User: The target is a DUF4375 domain-containing protein from Planctomyces sp. SH-PL14, or possibly one domain of it.

Target sequence: MTIQQMQQFRGSSEDLSRRLVRAGIAFETIARDRIDFAEGVSQELQDLGNSILATWDWEAPFCPESVYMFQLRKAMRETLIVPGAPQYGDTLSALEAYIEAAEDADLADEFAAAEVRRDHQTVEGLALMFNWTDDNVDDLFRLAATK

Starting minibinder: HHHEEEEEEEEEEEEEREIRREFFRALKRVRRKAKSMGPEDAKELAESVFEEFLKEFNADNEEIRKKLENMHEFFKFSIEIAAAQKEDEEEEES

Co-folded model of the target and the binder:
């Protein structure tokens, strides 16, 4: 195993750890083929964790814990609402139109912040708005990190 | 009197947080059920949930009501987005 392969595995393992924590799944260790769940984790949560592991993309780039809001905005400008139908436009334009129409200062302030964490409530709202999976959001943050 | 005022403020703030949290959970549940519906049916479900939620929590506070209305309108928009995404996926497969 090369140094690059070890770094990729560590980054991917960290991303998986954050996914499990977000799902409320307590664990002790992670391997490519198993999760060592903490004592008292329900069978339902263990099944969910194993399902996440079974489809986990170990080759995906590390997802940053946070990005600057300007990076997220640039990534959203490049992200179509409907990938195959550009006439629906990009996600940033839709978000900005919604913020303006809502006339909600608290909402506007959330998207005026300098930085946004991957696990922040604001990101959960974006995922609901655009019907994004956790994988979609991870990819958005990976893209934002390049901006 | 100070203790009573402080307890009422804390109860009111906690109720506000609970109201917003419960509504967000309700919207997530609608999104899950809506996967098997057309957008018109999904919007009807969302409207029904919103109306029942307002009755259950008796949301007379104007600021809270405005925020819930914004969340409701936001969610109806997201239903249209999900429907458009699903149509695109079906086209790609054919």
């Amino acid at each position: 195993m090369t140094i690059q392969q070890m770094q990729q595995f560590r980054g991917s393992s960290e991303d998986l750890s954050r996914r499990l924590v977000r799902a409320g799944i307590a664990f002790e260790t992670i391997a490519r083929d198993r999760i060592d769940f903490a004592e008292g984790v329900s069978q339902e949560l263990q099944d969910l964790g194993n399902s996440i592991l079974a489809t986990w993309d170990w080759e995906a780039p590390f997802c940053p814990e946070s990005v600057y809001m300007f990076q997220l905005r640039k990534a959203m400008r490049e992200t179509l609402i409907v990938p195959g139908a550009p006439q629906y436009g990009d996600t940033l334009s839709a978000l900005e139109a919604y913020i303006e129409a809502a006339e909600d200062a608290d909402l506007a302030d959330e998207f005026a912040a300098a930085e946004v964490r991957r696990d922040h409530q604001t990101v959960e709202g974006l995922a609901l708005m655009f019907n994004w999976t956790d994988d979609n959001v991870d990819d958005l943050f990976r893209l934002a990190a390049t901006k | 009197h100070h203790h009573e005022e402080e307890e009422e403020e804390e109860e009111e703030e906690e109720e506000e947080r609970e109201i917003r949290r419960e509504f967000f959970r309700a919207l997530k549940r609608v999104r899950r059920k809506a996967k098997s519906m057309g957008p018109e049916d999904a919007k009807e479900l969302a409207e029904s949930v919103f109306e029942e939620f307002l009755k259950e929590f008796n949301a007379d506070n104007e600021e809270i009501r405005k925020k819930l209305e914004n969340m409701h309108e936001f969610f109806k928009f997201s239903i249209e987005i999900a429907a458009a995404q699903k149509e695109d996926e079906e086209e790609e497969e054919s």

Where do they meet?

Advisor: Binder helices 1 and 3 cover a largely hydrophobic target patch around Tyr98, Leu128, Met129 and Phe130, bordered by Glu124, Asn131 and a loop running from Ile81 to Ala85. Every structure and change in binding here is predicted rather than measured. Each design is built on and compared with the incumbent, the best so far.

User: What does changing the binder's isoleucine 81 to leucine do?

Advisor: The design is predicted to bind more weakly. In helix 3, isoleucine packs against the target's Ile81 and Phe130, while leucine reaches only Ile81. Binder Gln85 also loses its hydrogen bond to target Phe130's backbone, and binder Asp88 its contact with target Val82. Moving one branch seems enough to disturb the fit.

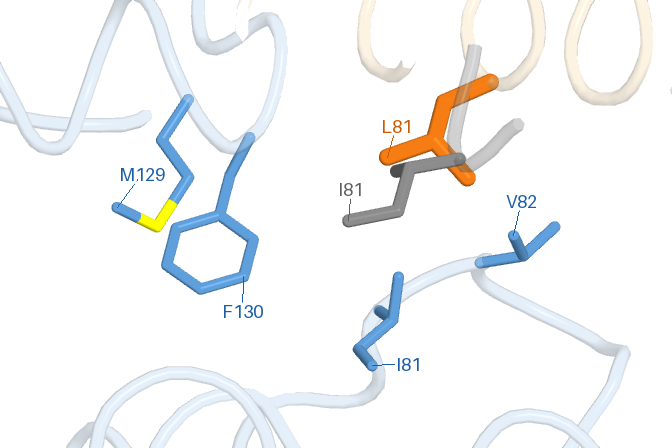
Isoleucine 81 to leucine near target Ile81 and Phe130, with the old side chain gray, the new orange and target residues blue. The close-ups each come from a single predicted structure, whose polar contacts are dashed; the text counts only contacts that most of the models share.

User: And arginine 31 to leucine with phenylalanine 74 to isoleucine?

Advisor: Predicted binding is far weaker, with no reliable pose. In the incumbent, Arg31 in helix 1 hydrogen-bonds to target Leu128's backbone, which a leucine side chain cannot do, and Phe74 in helix 3 rests on target Tyr98 and Met129. This pairing cannot separate their effects.

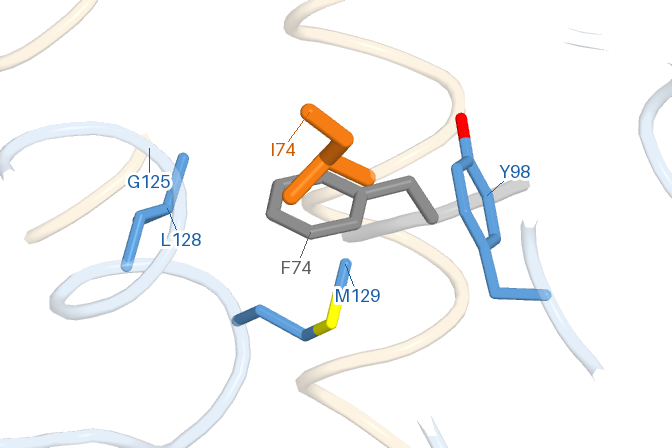
Phenylalanine 74 to isoleucine beside target Tyr98 and Met129.

User: Glutamine 85 to glutamate?

Advisor: This is predicted to bind much more weakly, and its placement is uncertain. Gln85 hydrogen-bonds to target Asn131 and the backbones of target Ile81 and Phe130. Glutamate is similar in shape but cannot donate hydrogen bonds, which probably matters here.

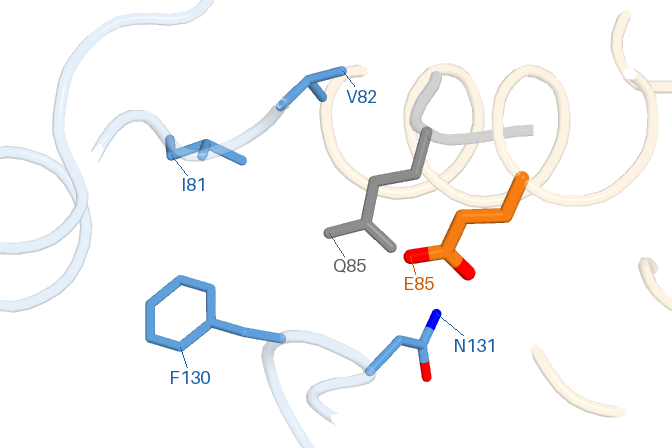
Glutamine 85 to glutamate near target Ile81, Phe130 and Asn131.

User: Lysine 28 to arginine, plus asparagine 70 to lysine?

Advisor: The pair is predicted to bind more weakly, without a dependable pose. Lys28 in helix 1 forms a salt bridge with target Glu124, and Asn70 in helix 3 hydrogen-bonds to target Tyr98 and Ala102. Arginine keeps the charge, so a poor fit of the long lysine at 70 is plausible but unproven.

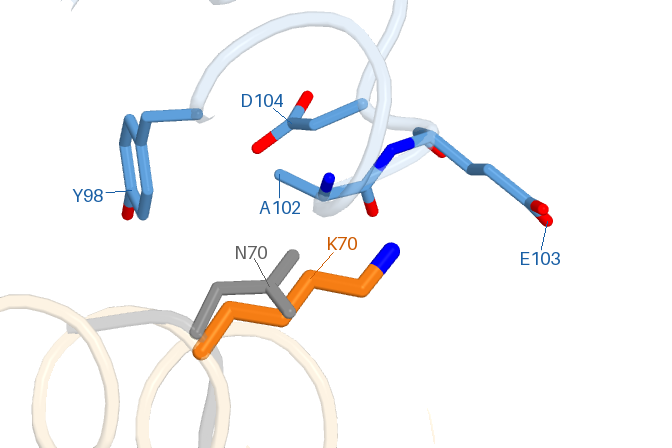
Asparagine 70 to lysine, overlaid on the earlier pose, near target Tyr98 and Ala102.

User: What about phenylalanine 24 to methionine and lysine 67 to leucine?

Advisor: Binding is predicted to be far weaker, and no convincing arrangement emerges. Phe24 in helix 1 lies against target Glu124 and Leu128, while Lys67 in helix 3 pairs with target Asp106. Leucine cannot form that salt bridge, though either substitution could be responsible.

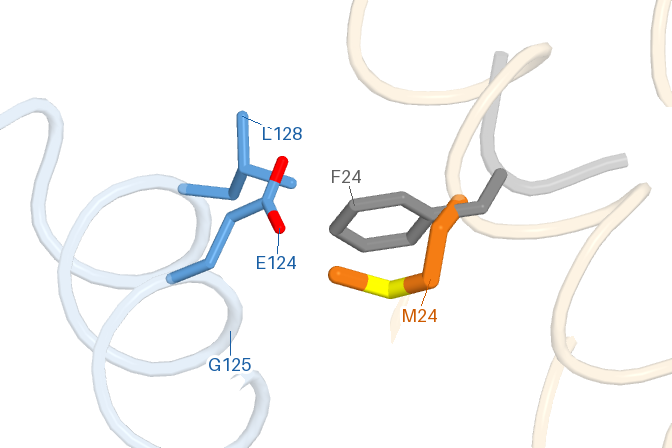
Phenylalanine 24 to methionine by target Glu124 and Leu128.

User: Lysine 66 to asparagine with isoleucine 81 to tyrosine?

Advisor: It is predicted to bind far more weakly, with its position unresolved. Lys66 in helix 3 only grazes target Ala102, whereas binder Ile81 sits in the hydrophobic patch. Tyrosine may be too bulky there, but its effect is not isolated.

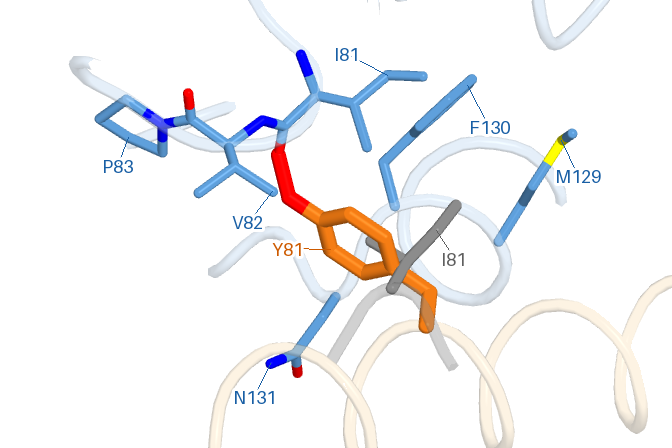
Isoleucine 81 to tyrosine near target Ile81 and Phe130.

User: Phenylalanine 24 to arginine with phenylalanine 74 to isoleucine?

Advisor: This design is predicted to bind more tightly and becomes the incumbent. The pose shifts, and Ile74 touches target Gly125 and Leu128 as well as Tyr98 and Met129, perhaps because a smaller side chain settles closer. Arg24 gives up phenylalanine's packing and just brushes target Glu124.

Binder Arg20 replaces Lys28 as that glutamate's salt-bridge partner, while binder Lys66 and Lys67 gain contacts with target Asp106 and Gln121, respectively. Binder Arg31 loses its bond to Leu128's backbone. Neither substitution earns sole credit, but isoleucine at 74 is evidently compatible with this site.

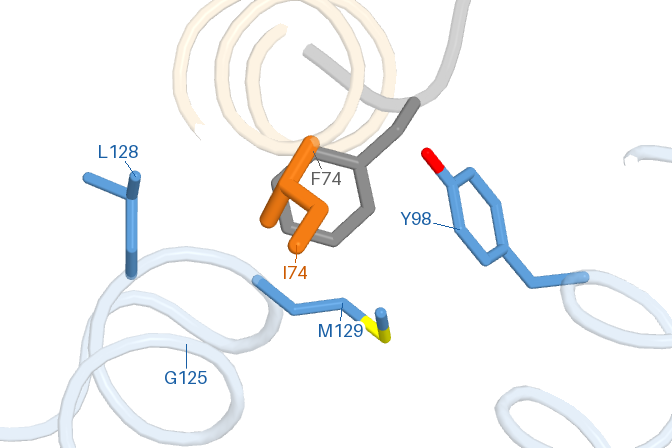
Phenylalanine 74 to isoleucine among target Tyr98, Gly125, Leu128 and Met129.

User: Glutamate 73 to isoleucine?

Advisor: Much weaker binding is predicted, with no trustworthy pose. Glu73 in helix 3 hardly touches target Tyr98, so the contacts do not explain this.

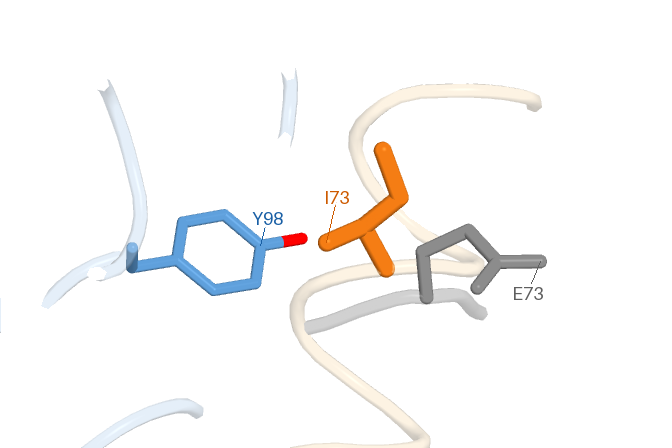
Glutamate 73 to isoleucine, overlaid on the earlier pose, beside target Tyr98.

User: Arginine 31 to glutamine and serine 78 to tryptophan?

Advisor: The design is predicted to bind far more weakly and cannot be placed reliably. Both original residues hydrogen-bond to target Asn131, Ser78 through its backbone. That small serine in helix 3 also sits against target Met129, where tryptophan may lack room, though glutamine's shorter reach could contribute.

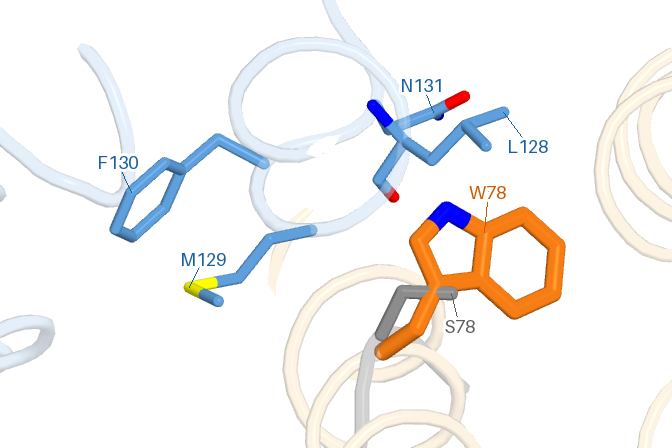
Serine 78 to tryptophan near target Met129 and Asn131.

User: Arginine 21 to lysine with glutamine 85 to glutamate?

Advisor: Predicted binding again weakens sharply, leaving the pose uncertain. Arg21 in helix 1 only skims target Val21 through Gly24. Glutamate at 85 is the likelier cause, given its effect alone on the starting design.

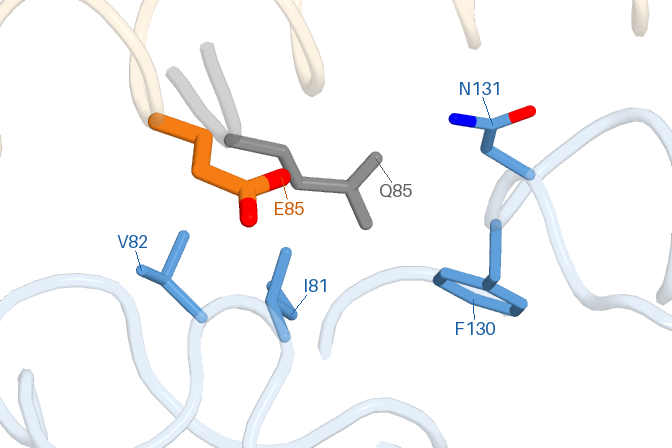
Glutamine 85 to glutamate by target Ile81 and Asn131.

User: And glutamine 85 to arginine?

Advisor: That is also predicted to bind far more weakly, with no settled pose. Arginine can donate hydrogen bonds, but is longer and charged. Bridging target Ile81's backbone and Asn131 appears to call for glutamine's compact, neutral amide.

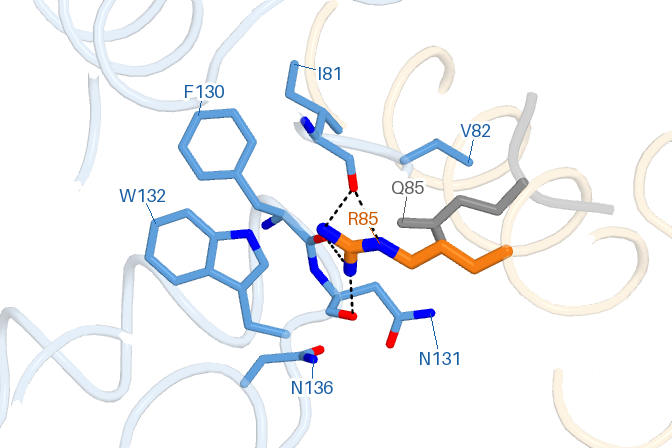
Glutamine 85 to arginine near target Ile81, Phe130 and Asn131.

User: Methionine 71 to isoleucine plus glutamine 85 to valine?

Advisor: Together they are predicted to weaken binding greatly, and the pose is unclear. Met71 in helix 3 makes only glancing contact with target Leu128. Valine's side chain cannot make glutamine's hydrogen bonds, a likely but unisolated cause.

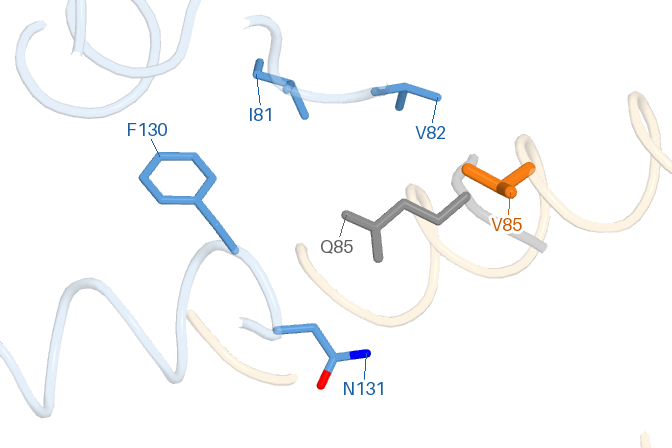
Glutamine 85 to valine beside target Ile81 and Asn131.

User: Glutamate 73 to tyrosine?

Advisor: It is predicted to bind much more weakly, without a credible pose. As with isoleucine, the faint original contact with target Tyr98 explains little. Glutamate's charge may matter indirectly.

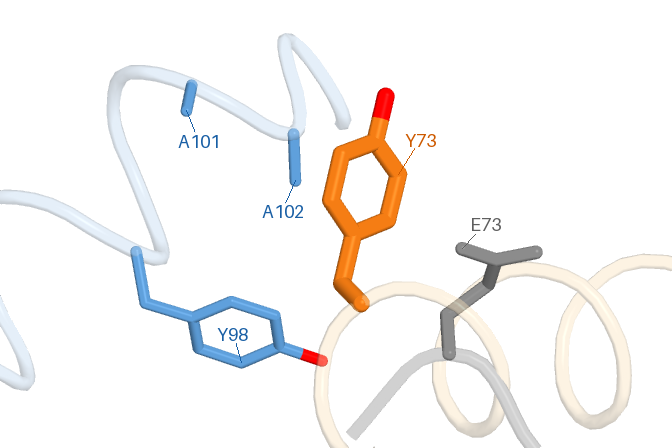
Glutamate 73 to tyrosine near target Tyr98 and Ala102.

User: Lysine 28 to histidine?

Advisor: The design is predicted to bind more tightly, so it takes over as incumbent. Neither residue holds a steady target contact in this pose. Binder Arg21, however, gains a hydrogen bond to target Val21's backbone and packs against Ala23, suggesting an indirect effect on helix 1.

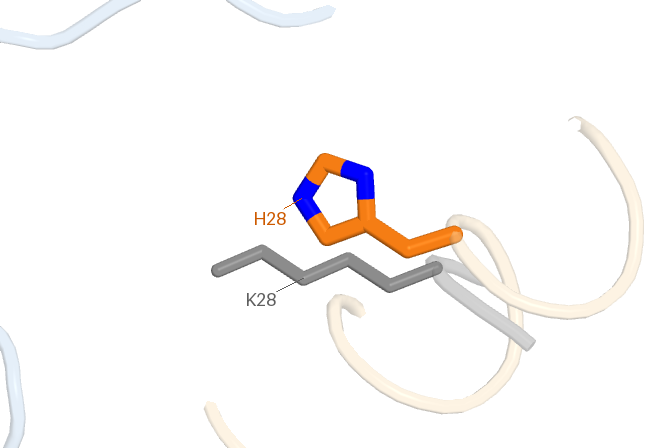
Lysine 28 to histidine, with no target residue close enough to draw.

User: Glutamate 73 to leucine with isoleucine 81 to methionine?

Advisor: Far weaker binding is predicted. Leu73, like glutamate, scarcely reaches target Tyr98. Met81 keeps target Phe130 but trades target Ile81 for Met129, and binder Gln85 loses its bond to that isoleucine's backbone. The hold on the loop seems to loosen, although either substitution may contribute.

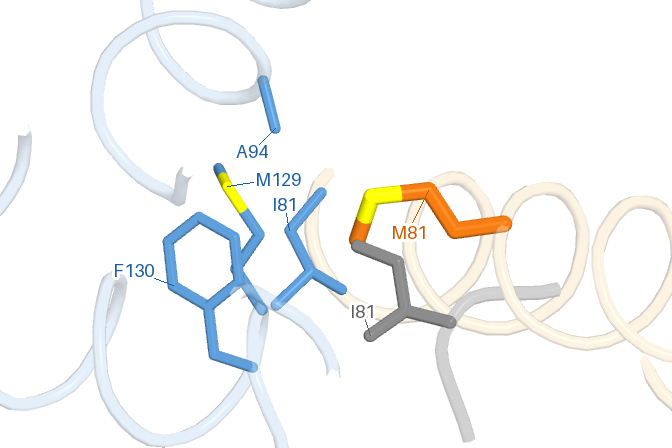
Isoleucine 81 to methionine among target Ile81, Met129 and Phe130.

User: Arginine 24 to glutamine and arginine 25 to glutamate?

Advisor: This pair is predicted to bind far more weakly, with no clear placement. In the incumbent, Arg24 forms a salt bridge with target Glu124, and Arg25 hydrogen-bonds to target Ala23's backbone. Making helix 1 less positive near that glutamate is probably unfavorable.

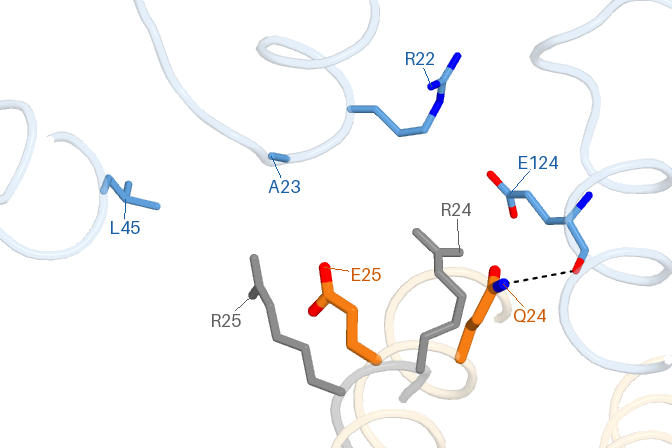
Arginine 24 to glutamine and arginine 25 to glutamate near target Ala23 and Glu124.

User: Isoleucine 81 to lysine with glutamate 87 to leucine?

Advisor: Binding is predicted to weaken substantially, and the pose is unreliable. Glu87 in helix 3 is only marginally in contact with target Tyr88. Putting lysine's charge against the hydrophobic target Ile81 and Phe130 is the more plausible cost.

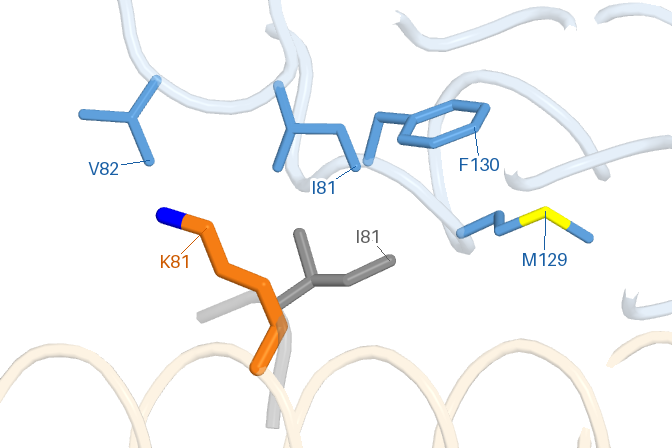
Isoleucine 81 to lysine, overlaid on the earlier pose, near target Ile81 and Phe130.

User: Aspartate 88 to tyrosine?

Advisor: It is predicted to bind more tightly and becomes the incumbent. Near the end of helix 3, aspartate packs only against target Val82. Tyrosine keeps that contact, adds target Ala85 and Tyr88, and hydrogen-bonds to target Gly84's backbone. Its broad ring likely covers the loop better.

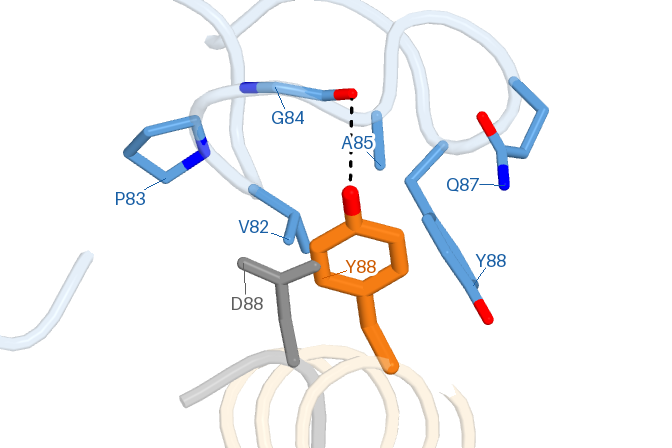
Aspartate 88 to tyrosine beside target Val82, Gly84, Ala85 and Tyr88.

User: Which design is best overall?

Advisor: That one, carrying Arg24, His28, Ile74 and Tyr88. It is predicted to bind far more tightly than the start, with a confidently modelled interface.

Final sequence: HHHEEEEEEEEEEEEEREIRREFRRALHRVRRKAKSMGPEDAKELAESVFEEFLKEFNADNEEIRKKLENMHEIFKFSIEIAAAQKEYEEEEES

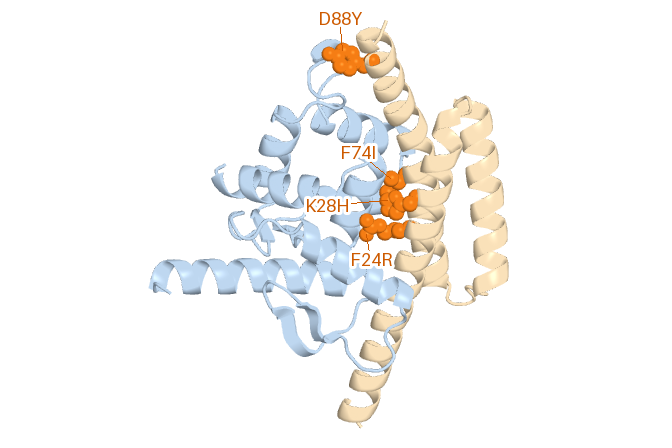
The final complex, with the target pale blue, the binder pale orange and side chains differing from the start as orange spheres.

User: What does this target want from a binder?

Advisor: The predictions favor a hydrophobic face on helix 3, with binder Ile74, Phe75, Phe77 and the small Ser78 covering target Tyr98, Leu128 and Met129. Against the target's loop, they favor isoleucine at 81, glutamine's neutral amide at 85 and tyrosine at 88. On helix 1, binder Leu27 and Arg31 meet target Leu128, while Arg20 pairs with target Glu124, and Arg21 and Arg25 bond to the backbone from target Val21 to Ala23. Histidine is preferred to lysine at 28, apparently indirectly.

They disfavor replacing binder Ile81 or Gln85, even with similar residues, and swapping Glu73 for a hydrophobic one despite its minimal contact. Bulk at 78 and removing helix 1's arginines also look risky, though that evidence comes only from paired substitutions.